Designing a helical minibinder against a Flammeovirga DUF4625 protein

How can one small protein suit a surface that mixes oily side chains, acidic side chains and exposed backbone? Isoleucines favor burial, while carboxylates and backbone groups need polar partners to replace the water they lose. This site on the DUF4625 domain-containing protein from Flammeovirga presents all three.

The target sequence is: MKFTTQTIYTNVFRFFLVAISALTIASCSKENDEVTPEPVASIEITNLEDGDFINGAATFELQTAVSSLTGTIIEPKVSFTNDEGETTEFELIGKMPEIEGHVNVTLSAQVSGLEEGEYSVIASFQETGVTNSIVISEQINITVQNKDPRN

The starting binder, a 73-residue helical protein, is: QSPQEQLAEYQRVQRQFREKIKQNPDDYGVIHDAYRVFYNKAQNAQLKSYIYQLYKRALRRAERLRERRQQQQ

Co-folded model of the target and the binder:
């Protein structure tokens, strides 16, 4: 009867050692390989950061980097939402590639006419016209002022 | 899922991610650990890509905070 108990303990110990080794190998791989997504559609606001100021008395050219896997970019826009929940949208415009497939383009909006205040900002587009394909940027929060905000 | 529901989900994930790193906004390890948690929970490739974007921007913010501290010392 001692034979069976010792055999079970040995097998559990071996599984534990294998599990530790596998975890160690995975940890080393993860430390050297950042987890990155497969290439997918994306949009990023490139010339405005969270906490930035915009001069509301001038036109601000908001720039985005857009990546489309299909070459379709539907309703590209940027939305500014004030503290009262009112949203103003600006169309993103730029030269679209005529080649289908994975494309990277810069699209820009001429932002003007915003009242002073705090805004949340999101850029978006639809890739194929299917609603579950909406692509959005990180939301940033910015302040609109009508004079040089650095004074 | 409608565009409005997708937007609400992304905004919720962004809030949760920012809350997770809020106490340590310039700690790259904390930011990376938060990224892995949200990335592994995400159920589709678009949401995973959005979380990666949150991570990359958080790293840039962390770098700017560290640079500002160095300039003030």
């Amino acid at each position: 009867m001692k034979f069976t108990t010792q055999t079970i303990y040995t097998n559990v110990f071996r599984f534990f050692l294998v599990a530790i080794s596998a975890l160690t190998i995975a940890s080393c791989s993860k430390e050297n390989d950042e987890v990155t997504p497969e290439p997918v559609a994306s949009i990023e606001i490139t010339n405005l950061e969270d906490g930035d100021f915009i001069n509301g008395a001038a036109t601000f050219e908001l720039q985005t980097a857009v990546s489309s896997l299909t070459g379709t970019i539907i309703e590209p826009k940027v939305s500014f939402t004030n503290d009262e929940g009112e949203t103003t949208e600006f169309e993103l415009i730029g030269k679209m590639p005529e080649i289908e497939g994975h494309v990277n383009v810069t699209l820009s909006a001429q932002v003007s006419g915003l009242e002073e205040g705090e805004y949340s900002v999101i850029a978006s587009f639809q890739e194929t016209g299917v609603t579950n394909s909406i692509v959005i940027s990180e939301q940033i929060n910015i302040t609109v002022q009508n004079k040089d905000p650095r004074n | 899922q409608s565009p409005q529901e997708q937007l609400a989900e992304y905004q919720r994930v962004q809030r949760q991610f920012r809350e997770k790193i809020k106490q340590n906004p310039d700690d790259y390890g904390v930011i990376h650990d938060a990224y892995r948690v949200f990335y592994n929970k995400a159920q589709n490739a678009q949401l995973k890509s959005y979380i990666y974007q949150l991570y990359k921007r958080a790293l840039r913010r962390a770098e700017r905070l560290r640079e500002r501290r160095q300039q003030q010392q």

All structures and outcomes here are model predictions, and experiments might show something different.

Initially, binder helix 1 lies against target I122, I134 and I136, helix 2 meets target V35 and P37, and arginines on helix 3 pair with target E44, E49 and E138. Mutations always refer to the binder. Each mutant is built on and compared with the reference, the best design so far.

The S49G/Y50Q/Y55K mutant has lower predicted affinity than the starting reference. Binder S49 rests against target V40, binder Y50 covers target I136, S137 and E138, and binder Y55 has no lasting partner. Losing the ring at position 50 may uncover that patch, but the mutant cannot be placed reliably, so its new contacts are unknown.

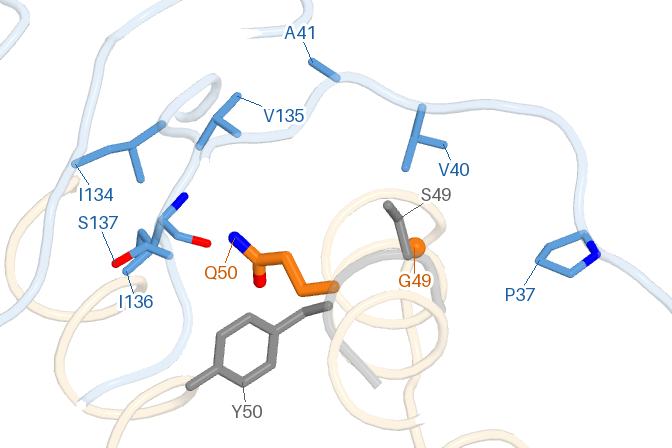
Y50Q and S49G are shown near target V40, I136 and S137, with old side chains gray, new ones orange and target residues blue. In every panel, a dashed line is a polar contact in that particular model; the text counts only contacts that most of the models share.

For Q6N/Y35E/R60F, predicted binding is lower. Binder Q6 and Y35 hydrogen-bond to the backbone of target I134 and V35, respectively, and binder R60 forms a salt bridge with target E44. The mutant's placement is uncertain, but asparagine has less reach and phenylalanine cannot replace a charge.

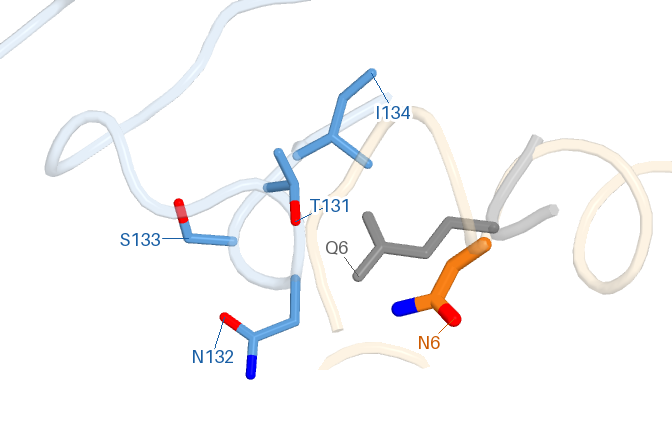
Q6N is laid onto the reference pose beside target S133 and I134.

The modelled interaction with the target benefits greatly from R18K/Q46R/Y52H. Binder K18 keeps the arginine's salt bridge to target E138 and its bond to the backbone of target Q139, and also presses against E138. Binder position 46, previously unengaged, now pairs with target E127, while position 52 loses touch with target P37. Elsewhere, binder Y50 gains a backbone bond to target S137 and binder Q53 and R57 settle against target E44, although binder R64 loses its bridge to target E49.

The added positive charge plausibly suits this acidic surface, but no mutation is tested alone. This mutant becomes the reference.

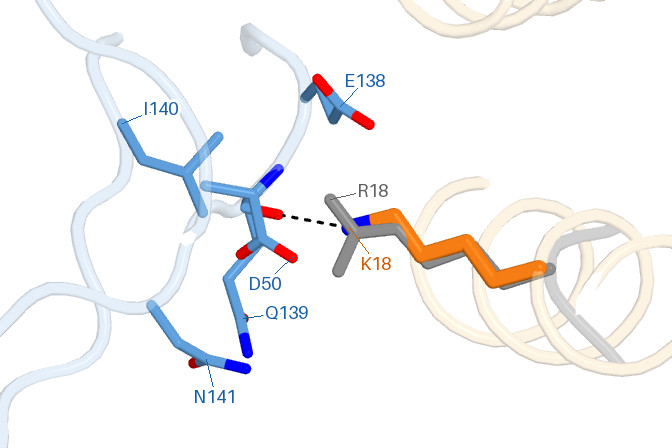
R18K is shown with target D50, E138 and Q139.

Q6R/N40H/R61K brings a steep decline in predicted affinity. Binder Q6 bonds to the backbone of target I134, binder R61 bridges target E49 and E138, and binder N40 has no regular partner. No dependable pose emerges. Lysine keeps the charge at position 61, but may span two carboxylates less well than arginine.

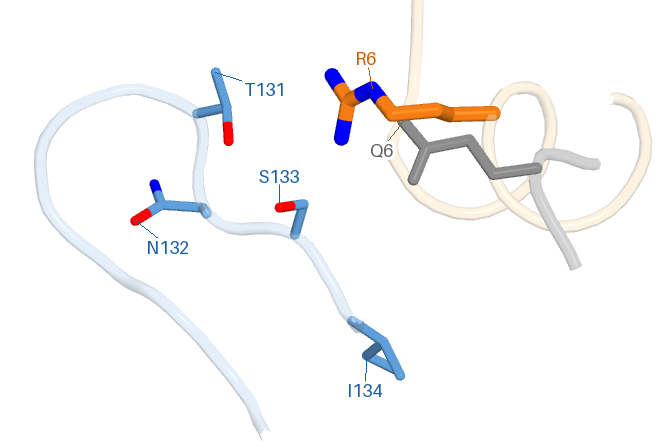
Q6R is shown beside target N132, S133 and I134.

The Y35T/Y55D/R60N mutant has much lower predicted affinity than the reference. Neither tyrosine holds the target steadily in the reference, whereas binder R60 pairs with target E44. Removing that cation while adding an aspartate may weaken attraction to the acidic patch, though the new geometry is unresolved.

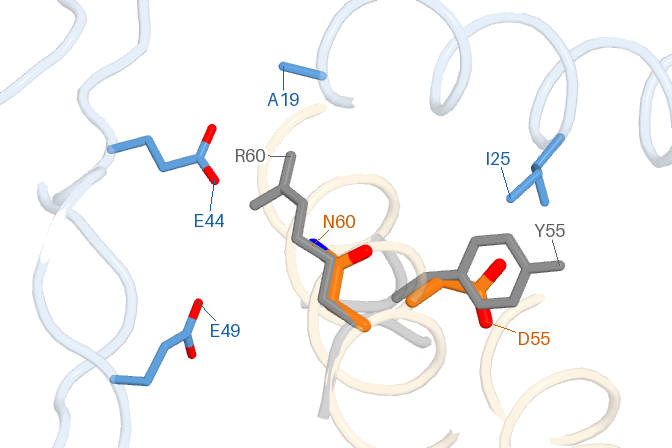
R60N and Y55D are laid onto the reference pose with target I25, E44 and E49.

For R36V/R57M/R64G, computed binding is far lower. Binder R57 pairs with target E44, E49 and E138 and bonds to the backbone of target I45 and L48. Binder R64 bridges to target D52, while binder R36 has no consistent contact. Methionine cannot supply that polar network, and the lost charges may together explain why the mutant finds no clear position.

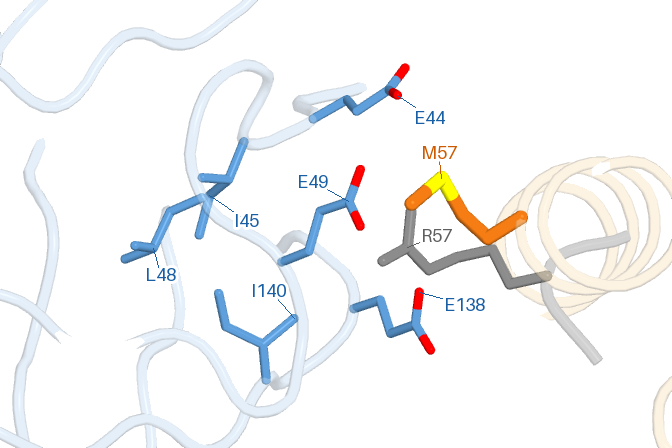
R57M is shown among target E44, E49 and E138.

The predicted interaction suffers badly with K18Y/H52S/Y55V. Of these binder residues, only K18 steadily engages the target, at E138 and Q139. A bulky, neutral tyrosine would forfeit the salt bridge, a possible cause that the uncertain pose cannot confirm.

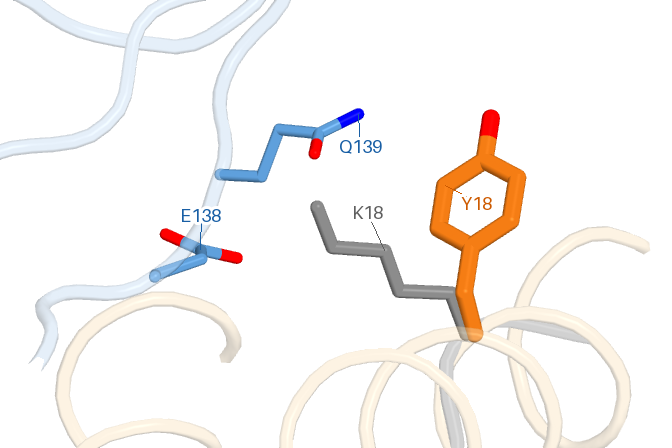
K18Y is laid onto the reference pose beside target E138 and Q139.

Y10V/Y35H/Y50W produces a large decline in expected affinity. Binder Y10 and Y50 both lie against target I136, and Y50 also bonds to the backbone of target S137. Valine may be too short and tryptophan the wrong shape to preserve this fit, but no trustworthy arrangement is available to check.

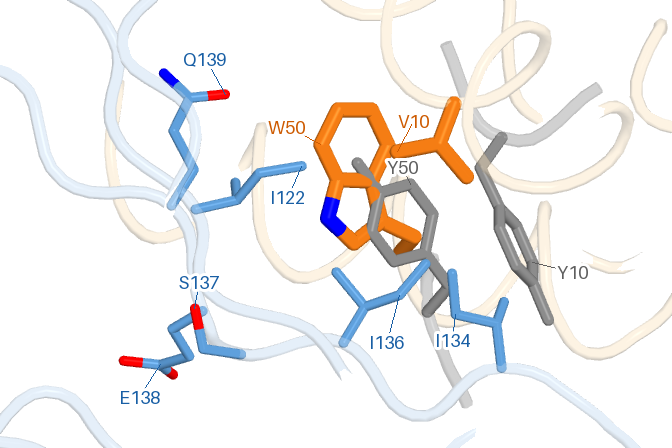
Y50W and Y10V are shown around target I136, S137 and E138.

The A45E/Y50Q/H52Y mutant has much lower modelled affinity. Binder A45 only grazes target E38 and V40, so glutamate there could introduce repulsion, while Y50Q removes the ring covering target I136. Even with the original tyrosine restored at binder position 52, the complex is poorly defined.

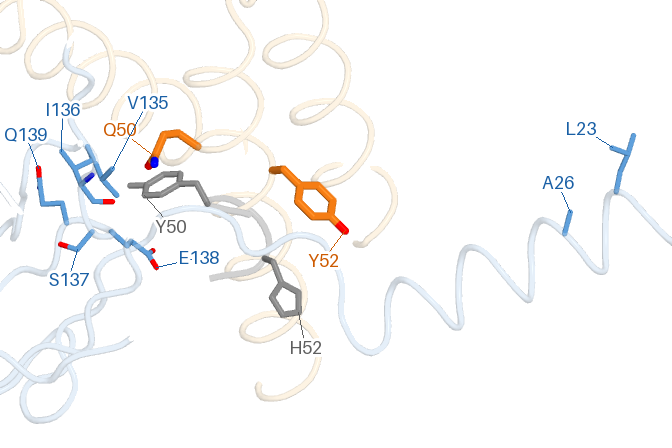
Y50Q and H52Y are shown with target L23, A26, I136 and S137.

For Q53T/K56N/R60M, predicted binding is far lower. Binder Q53 bonds to the backbone of target I43 and E138, which the shorter threonine may not reach. Methionine at binder position 60 cannot form the bridge to target E44, and K56N removes another charge, though one without a steady partner. The new contacts are undetermined.

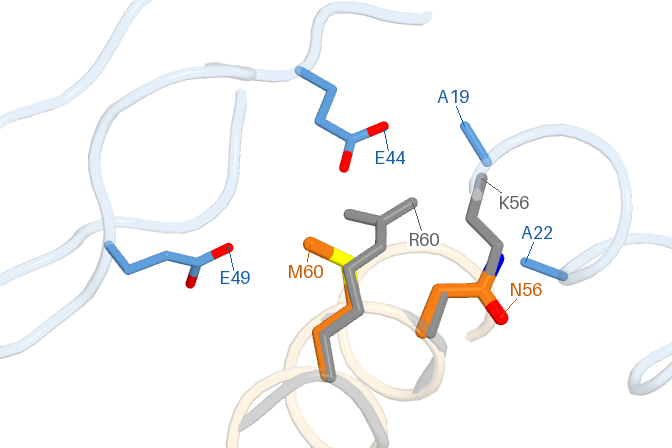
R60M and K56N are laid onto the reference pose near target E44 and E49.

The computed interaction suffers greatly with Q14M/R36M/K56A. Binder Q14 bonds to the backbone of target Q139, a role that methionine's side chain is ill suited to. Binder R36 and K56 lack stable partners but might attract the target from a distance. The mutant has no convincing placement.

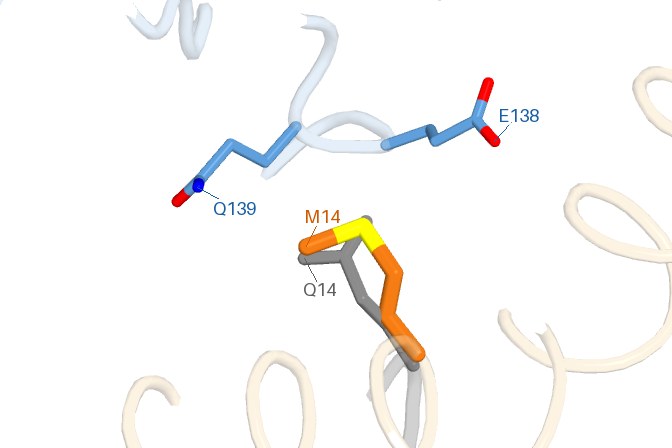
Q14M is laid onto the reference pose beside target E138 and Q139.

P3A/Q11H/R61K gives a sharp decline in predicted affinity. Binder P3 rests on target I134, and binder Q11 skims target I122 and Q139. Both mutants containing R61K lack a reliable pose, which casts suspicion on lysine there without isolating its effect.

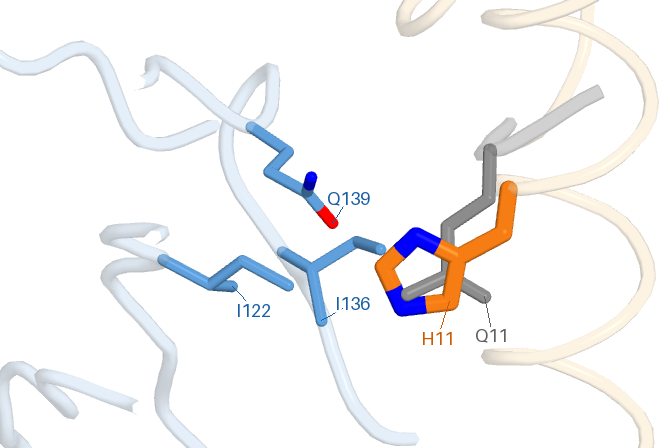
Q11H is shown near target I122, I136 and Q139.

The K18G/N40E/R64V mutant has far lower expected affinity. It removes the side chains that bridge from binder positions 18 and 64 to target E138 and D52, and adds a negative charge. Glycine may also loosen helix 1. How the mutant would sit is unclear.

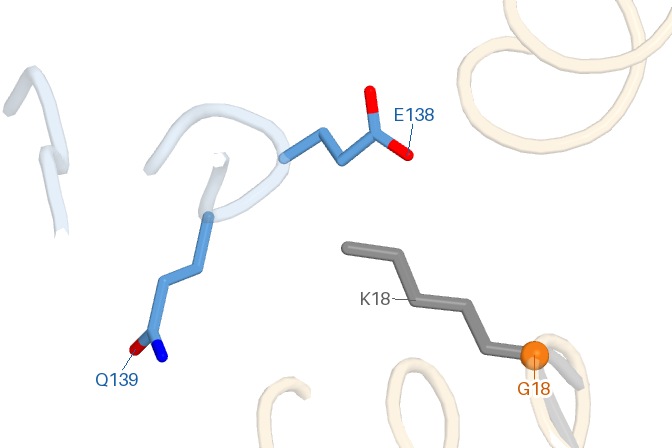
K18G is laid onto the reference pose next to target E138 and Q139.

For L7H/Y39V/R61P, modelled binding is much lower. Binder L7 nestles against target I136, an oily partner less suited to histidine, while binder Y39 only brushes target V35. Proline removes the salt bridges of binder R61 and may distort helix 3. Without a settled pose, these explanations remain tentative.

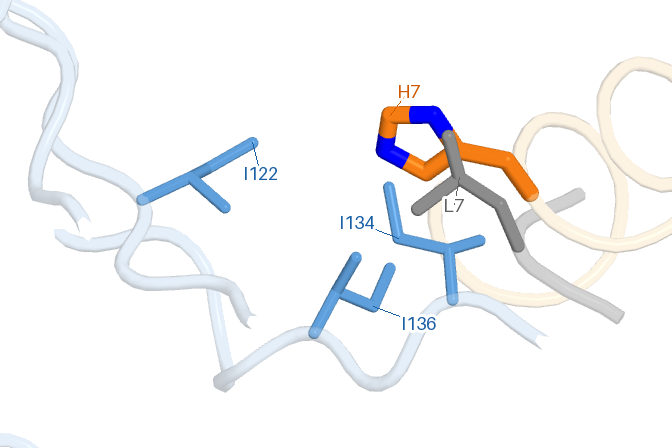
L7H is shown with target I122, I134 and I136.

The predicted interaction benefits from Q11L/Q14N/S49G. Where binder Q11 made only glancing contact, L11 fits against target I122, I136 and Q139. Binder N14 preserves the backbone bond to target Q139, while binder G49 makes just faint contact with target V40, where serine sat snugly, and with P37. Binder K18 and R64 gain bridges to target D50 and E49, respectively, although binder Y50 and Q53 give up some contacts.

Burying leucine among isoleucines is a plausible source of the gain, but the mutations are tested only together. This mutant becomes the reference.

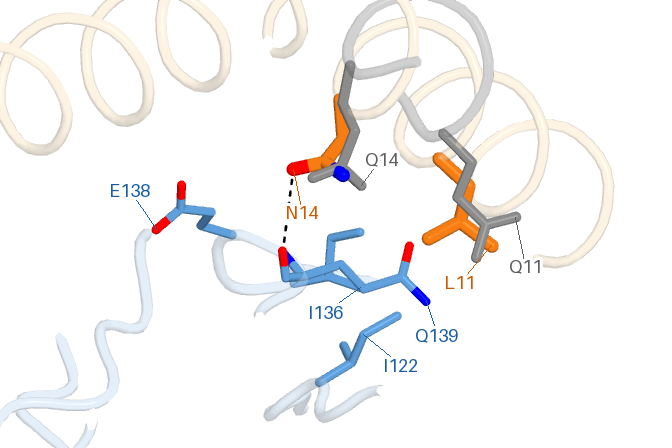
Q11L and Q14N are shown with target I122, I136 and Q139.

Y10S/Y50Q/R57V causes a large decline in predicted affinity. The binder shifts, and its S10 still meets target I136 but no longer I134. Binder Q50 hardly reaches target I136 and S137 and lacks the tyrosine's backbone bond. Binder V57 merely leans on target E44, with none of the arginine's polar bonds. Binder L7 and Y39 also lose contacts, and new ones from binder N14 to target S137 and E138 apparently cannot compensate. The reference is retained.

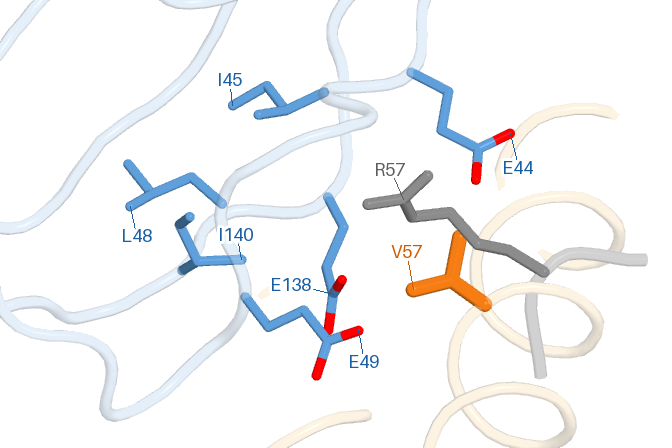
R57V is shown among target E44, I45, E49 and E138.

The best design overall carries Q11L/Q14N/R18K/Q46R/S49G/Y52H and is predicted to bind far better than the start, with a well-defined interface. Its sequence is: QSPQEQLAEYLRVNRQFKEKIKQNPDDYGVIHDAYRVFYNKAQNARLKGYIHQLYKRALRRAERLRERRQQQQ

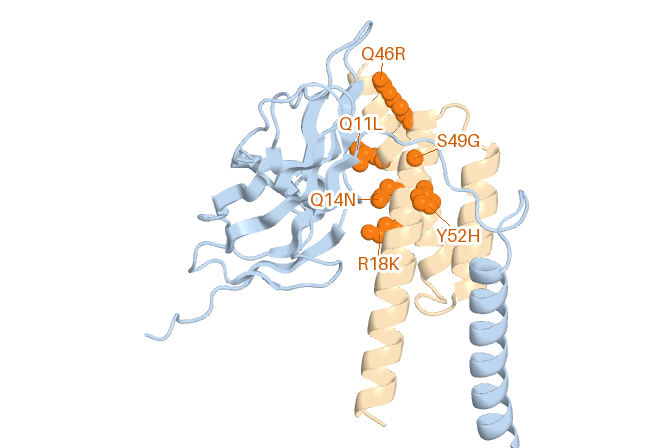
The final complex shows the target in pale blue, the binder in pale orange and side chains that differ from the start as orange spheres.

The predictions favor a binder that covers the target's isoleucines with nonpolar surface: leucines at binder positions 7 and 11 and tyrosines at 10 and 50, all meeting target I136. They favor hydrogen bonds to the target backbone from amides at binder positions 6 and 14 and from Y50. Opposite the acidic patch they favor lysine or arginine at binder position 18 and arginines at 57, 60, 61 and 64, with R57 the most extensively connected.

They disfavor combinations that strip these charges, add acidic residues, replace binder Y10 or Y50, or put proline within helix 3. Because every mutant changes several positions, these preferences are firmer as a pattern than for any single residue.